# Side-chain swaps in a minibinder against a CoA-transferase

The target is subunit B of a bacterial butyrate–acetoacetate CoA-transferase, or possibly one domain of it. Its binding site consists mostly of loops, with both hydrophobic and charged side chains.

Target sequence: MLTKEQEMALIAGRIAQEMKDGYAVNLGIGYPTAIPNHLPKNVHVMIHSENGIVGMGPRPKTGEEDPDMINAGGASITAMKGASYVDSAASFAIIRGGHLSMTVLGALQVDQEGSIANWMIPGKFTPGMGGAMDLAVGAKQVVAALKHVDKDGKSKVVKKCDLPLTGYKSLTLIVTDMAFMRVTEKGLVLEEVAYWTNVDEVIKNTEAKLILPDKIGTFHLPE

The starting design, a helical minibinder of 94 residues: GKRKIYDDMMELAEKFADELNLDDDEREHLVHALSDALIYFLGNSKTLEDVDRIYEEMVGELEEFKNRYKENEKVKKAYQFKIRVLEEVRRRLR

Predicted complex (target, then binder):
């Protein structure tokens, strides 16, 4: 059994490998928060989060923070998490300009058509709900990061979401602690399985239909 | 003050999550959604008119979602809880 820290590292580490130097990314809550810790050395990204937080690379060591580093609009910039705070105007300029390369969101469900769901939608009045949906629509890649099964062993990768949708048919990639799956027009392609499991176990634990390519890779804990 | 209201409501959210026996992921998403709502409501409530206006807008939307998903008991209860929190915040700000 993986520890929670190992699950975070496995999922976040694999997604970090999809990022390229210079990407502008949005990271939601949950598993995506670990991604800055696993970026390759030569990859620096601009991280946007709820309330206009933008980071640029791996988390700095504790004590390297500069609380006087404020980017446009009075946002506090912290180096502790590789994140830079920017005001809402700067964040919206990145979004409106079509510069967002990837968004990575946590979820309670994802489905074989690429929809992503949570059981509580904050509505239009909270930046998290409104901002997350805008970022999903504006991003070239939309990635879900979640645990494969719930506490009862039920698949979170389902045929059709029955929880409130965060995004309708918007995902391009789904990464769990068991599987790396690409969303295509034909369905979910199982491209890789986690090192601790195998294809048969992934199929057994996935409600959604999986397309099995000729060769299926393996992904591992980051070093 | 506003910080004590925030802290009290976040504590209620953890107790609610315990009551529903939420797993770690469900709890994290619930707590985060409530935190965002509280930051928005408290941060934008400068006058009593703001408090009432924002409260009514937020609760109106939450009632719509609660009714849409009323067949899912956990989702329904989560929306009911969020509405109760906003009601308590409004009461304390007045």

All structures and binding outcomes here are computational estimates, and none has been measured. Each variant makes its swaps in the running best binder, initially the starting design.

## Helix 2 and its neighbors

What follows from D36→K in helix 2 and Y69→A in helix 3?

Result: The pair is predicted to be damaging. Lysine trades packing against target T126 for a salt bridge with E50, while alanine gives up the ring's packing on target L163 and P164. The binder shifts, and the new bridge may not repay the lost packing.

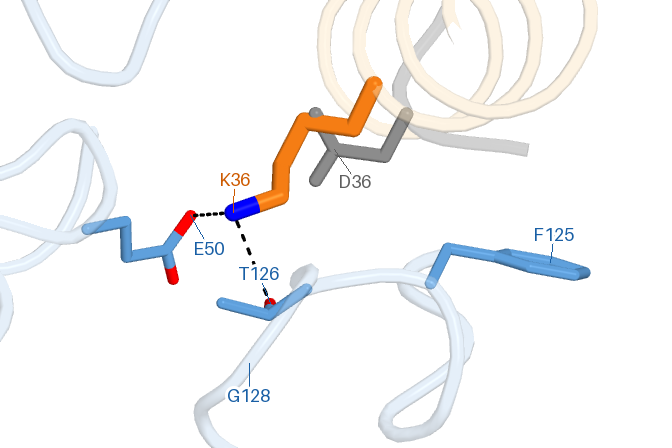
D36→K near target E50 and T126, with the old side chain gray, the new one orange and target residues blue. In every panel, a dashed line is a polar contact in that particular model; only those that persist from model to model count as bonds in the text.

How does E26→H in helix 2 fare alongside the loop swap N72→D?

Result: It is inferior by the score. Beforehand, E26 rests against target L108 and N72 grazes target L163. The variant cannot be placed reliably, so its contacts offer no explanation.

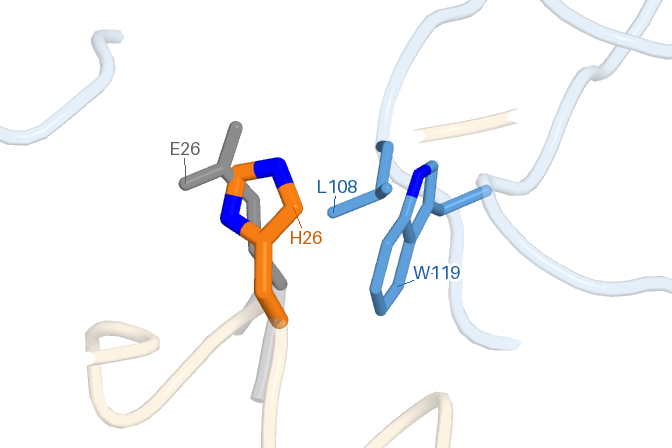
E26→H beside target L108 and W119.

What does H29→K do in helix 2?

Result: This swap is predicted to be damaging. Histidine nestles among target I29, G106, L108 and N118, hydrogen-bonding to N118. Lysine yields no dependable pose; a flexible, charged chain probably suits this largely nonpolar patch less than a ring.

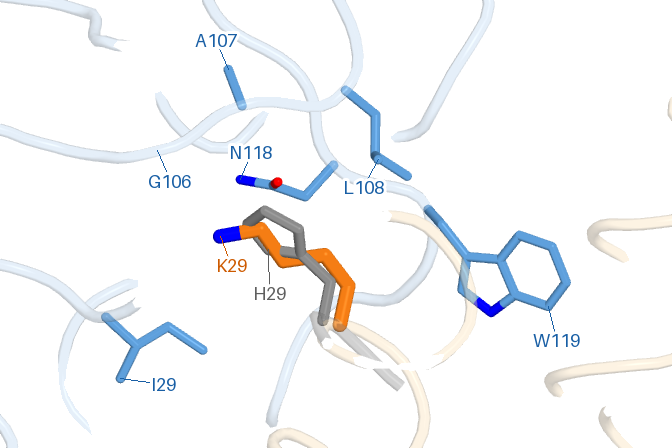
H29→K among target I29, G106, L108 and N118.

And D25→T with E28→F, on the same helix?

Result: The variant is far inferior by the score. It removes the aspartate that forms salt bridges with target K4 and K156, whereas E28 only brushes target I29 and G30. Lost charge pairing is a plausible cause, but the new pose is uncertain and neither swap is isolated.

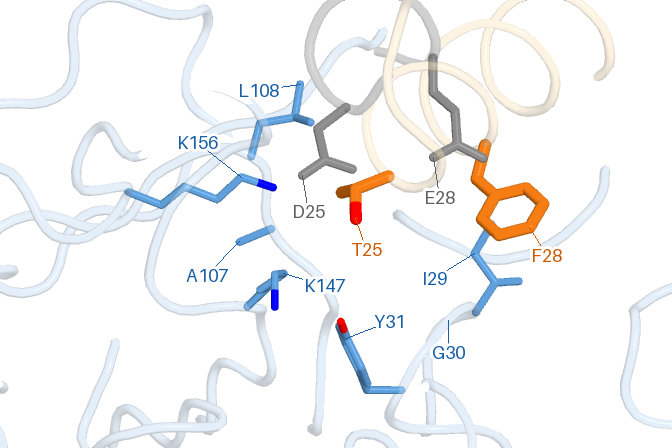
D25→T and E28→F near target I29, G30 and K156.

## Helix 4 and the target's loops

What comes of D36→Q together with K82→Y in helix 4?

Result: The pair is predicted to be advantageous and enters the running best. Glutamine keeps the contact with target T126, adds P127 and hydrogen-bonds to E50, an acid that may prefer a neutral neighbor to aspartate. Position 82 moves from target M120 to I121. Either swap could be responsible.

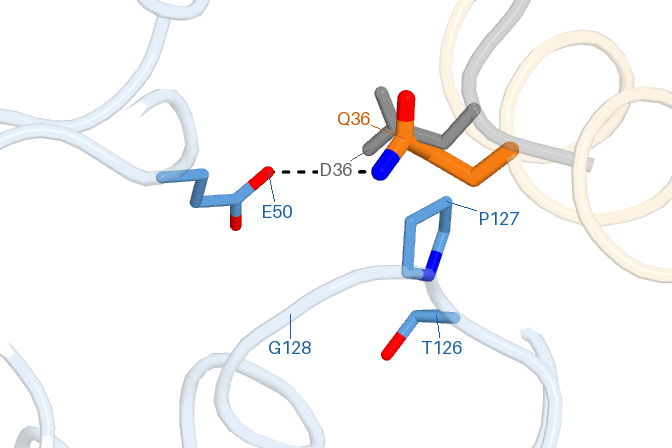
D36→Q beside target E50, T126 and P127.

How do the loop swap L22→M and helix 4's A78→V compare?

Result: They are superior by the score, and both carry forward. Each position touches target W119 before and after, perhaps now fitting its broad ring more snugly. Binder E26 also gains packing and a hydrogen bond with that tryptophan.

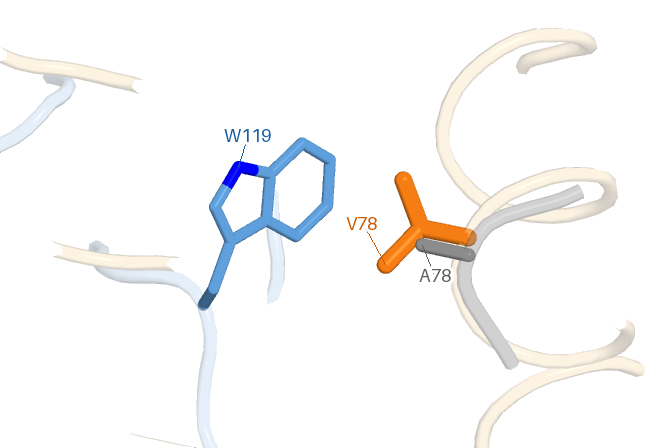
A78→V beside target W119.

## Polar positions around the interface

What happens with D25→N and Y69→V?

Result: The combination is predicted to be severely damaging. Asparagine bonds to the backbone of target A107, but the salt bridges to K4 and K156 and a hydrogen bond to Y31 disappear. Valine loses tyrosine's hold on target D162 through L165. Both losses may matter.

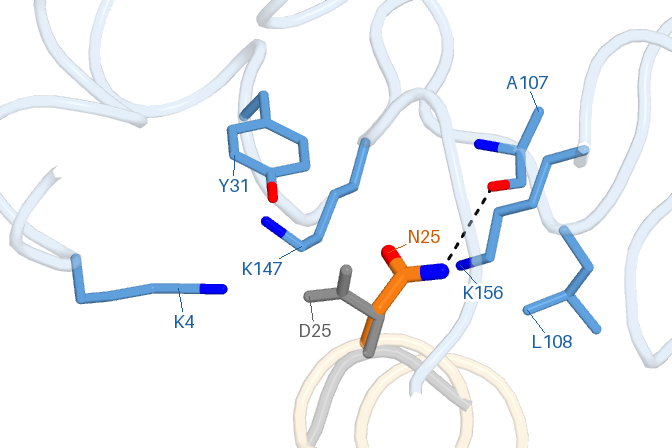
D25→N near target K4, Y31, A107 and K156.

What is the effect of R84→D in helix 4?

Result: It is predicted to be tolerated, with about the same score, and is not kept. Neither side chain steadily contacts the target, which probably explains why reversing the charge matters little.

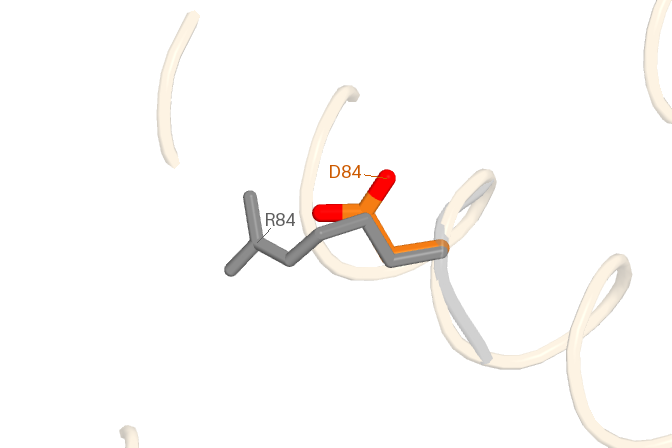
R84→D, with the old binder laid onto the new pose and no target residue near enough to draw.

Where does E26→I with helix 4's Y79→F stand?

Result: It is far inferior by the score. Isoleucine retains target L108 but loses W119. Phenylalanine retains target P164 but lacks the hydroxyl that bonds to the M120 backbone. Binder D25 also loses its bridge to target K4, so several polar losses may add up.

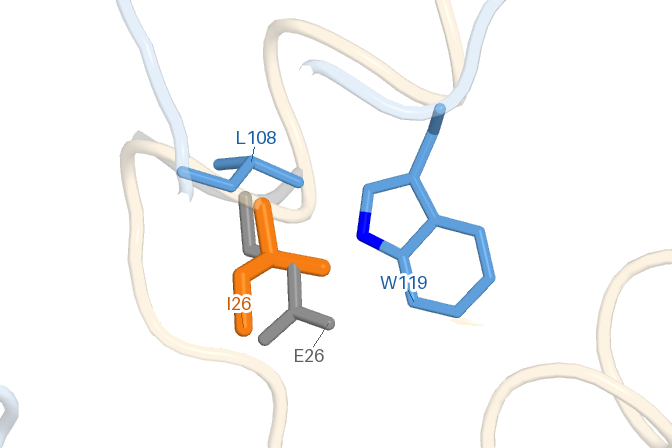
E26→I near target L108 and W119, with the old binder laid onto the new pose.

## Helix 2 and the loop before helix 4

How does A37→L in helix 2 fare with N72→E?

Result: The pair is predicted to be damaging. Leucine keeps target I121 and reaches F125. However, N72 in the running best hydrogen-bonds to the backbone of target D162, and glutamate instead puts a negative charge near that acid, suggesting repulsion.

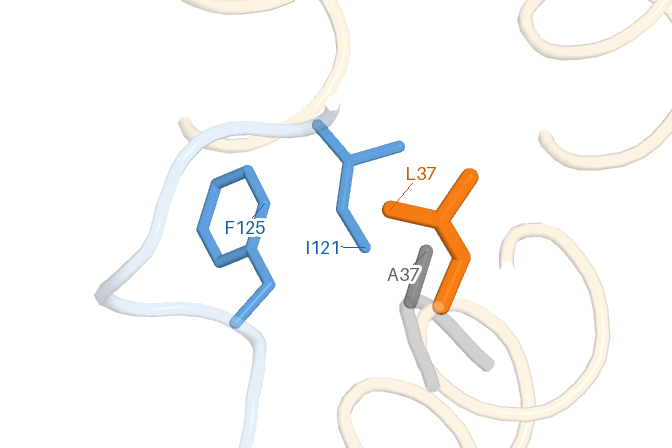
A37→L beside target I121 and F125.

What about A33→T in helix 2 with N72→G?

Result: This variant is inferior by the score. Alanine touches target I121; threonine adds M120, M129 and a bond to the W119 backbone. Glycine drops the bond to target D162, and binder E26 lets go of target W119, losses that may outweigh the additions.

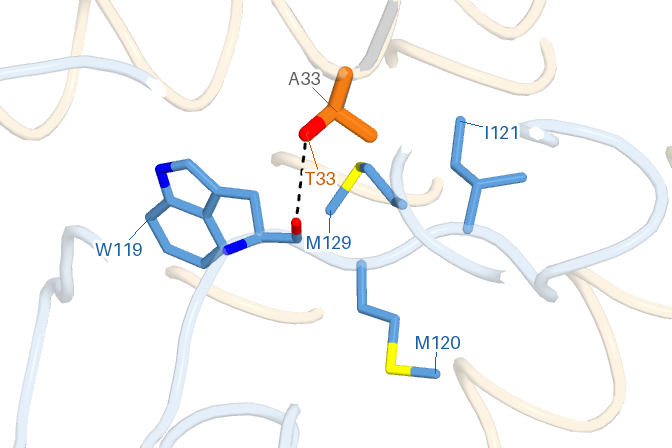
A33→T among target W119, M120, I121 and M129, with the old binder laid onto the new pose.

What do D24→Y and H29→M do to helix 2?

Result: Together they are predicted to be damaging. Tyrosine newly reaches target K4, M8, G30 and Y31, while binder D25 loses its bridge to target K4. Methionine keeps histidine's packing partners and adds target W119, but lacks the N118 hydrogen bond. The added packing may come at the expense of existing polar contacts.

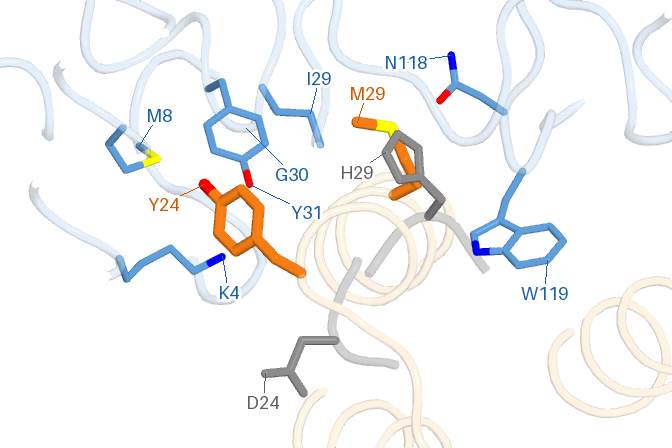
H29→M and D24→Y near target K4, Y31, N118 and W119.

How does N72→D perform alone?

Result: It is inferior by the score. Aspartate loses the backbone bond to target D162 and hardly contacts it. Since the shape is nearly unchanged, the missing hydrogen-bond donor or added negative charge is the likely cause.

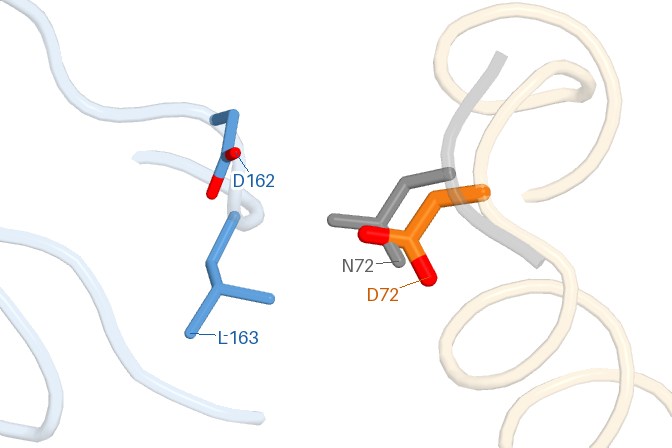
N72→D beside target D162 and L163.

## Aromatic and small residues along the helices

What follows from F65→V in helix 3?

Result: The swap is predicted to be advantageous and joins the running best. Phenylalanine touches target M120, P122 and P164, while valine keeps only P164. Binder Y79 now packs against target W119, and binder Y82 bonds to that tryptophan's backbone. Less bulk may let helix 4 settle, though the same contacts appear with R84→D without a gain.

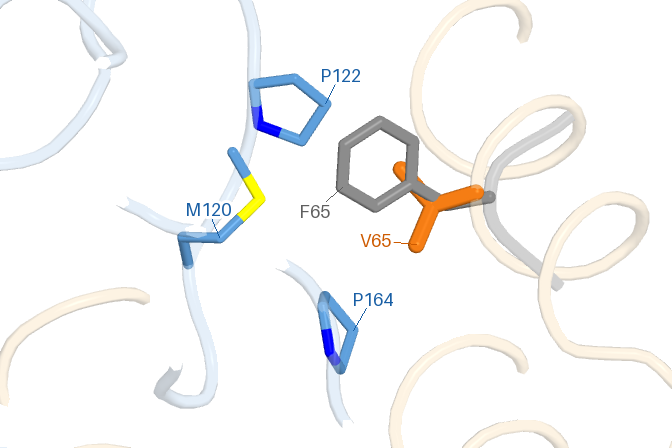
F65→V near target M120, P122 and P164.

How does E61→W in helix 3 combine with Y79→F?

Result: The pair is inferior by the score. Position 61 moves from target P122 to K124 and F125, and position 79 loses its packing and backbone bond with target M120. Both variants lacking this hydroxyl fall behind, suggesting that it matters, though neither isolates it.

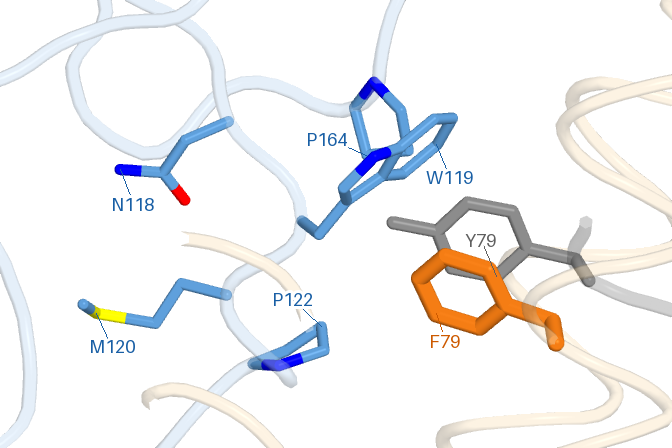
Y79→F among target W119, M120 and P164.

What does A33→G change?

Result: It is predicted to be tolerated, scoring about level, and alanine stays. Glycine only skims target W119 and I121, so alanine's packing on I121 seems to contribute little.

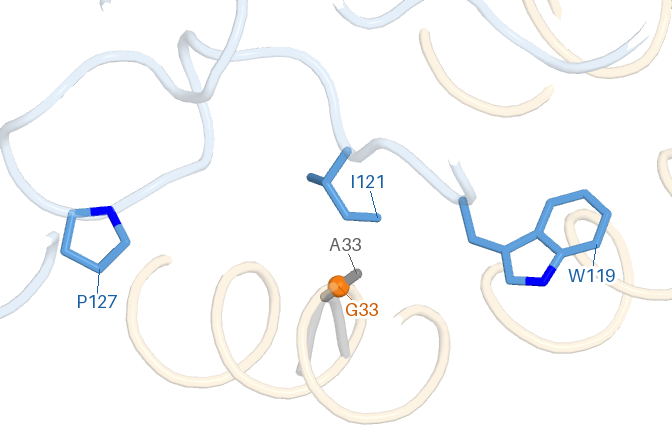
A33→G near target W119, I121 and P127.

And Y6→F in helix 1 with H29→F?

Result: The variant is comparable by the score and is not kept. Position 6 makes no lasting target contact either way. Phenylalanine matches histidine's packing on target I29, G106, A107, L108 and N118, suggesting that either flat ring serves.

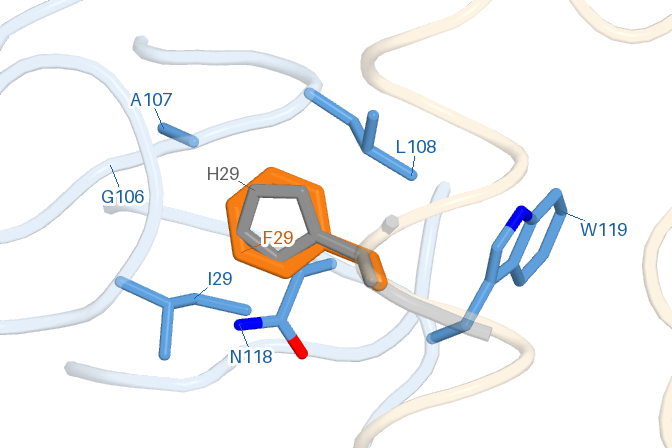
H29→F among target I29, G106, A107, L108 and N118.

What comes of A33→L with K74→M in helix 4?

Result: These swaps are predicted to be damaging. Leucine adds target W119 to I121, and position 74 stays on target W119. Binder E26, Q36 and V75 lose packing on target L108, P127 and W119 respectively, possibly because the larger residue at 33 crowds the interface.

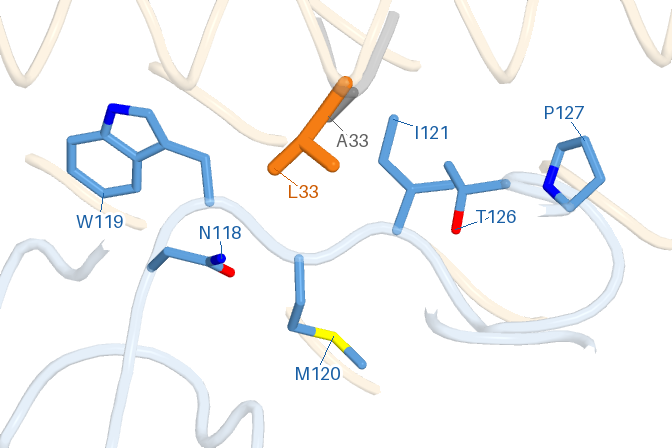
A33→L near target W119, I121 and P127.

## What this target wants from a binder

The best design carries L22→M, D36→Q, F65→V, A78→V and K82→Y. It is far superior to the start by the score, with a confidently predicted interface.

Its sequence: GKRKIYDDMMELAEKFADELNMDDDEREHLVHALSQALIYFLGNSKTLEDVDRIYEEMVGELEEVKNRYKENEKVKKVYQFYIRVLEEVRRRLR

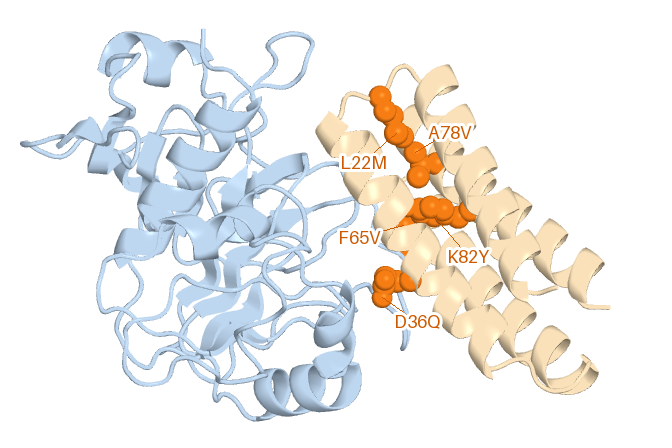
The whole complex, with the target pale blue, the binder pale orange and side chains that differ from the start as orange spheres.

The predictions favor surrounding target W119 with hydrophobic side chains, here binder M22, V75, V78 and Y79. They favor tyrosines at binder positions 69, 79 and 82, which combine packing with hydrogen bonds to the target backbone. Elsewhere on the binder, they prefer aspartate at 25 facing target K4 and K156, glutamate at 26, a flat ring at 29, neutral amides at 36 and 72, and valine over phenylalanine at 65.

They disfavor lysine at 29, an acid at 72, loss of the charge at 25 and, more tentatively, larger residues at 33 and 37. The preferences at 29, 65 and 72 have support from single swaps; the others rest mainly on paired swaps and modelled contacts, and are less certain.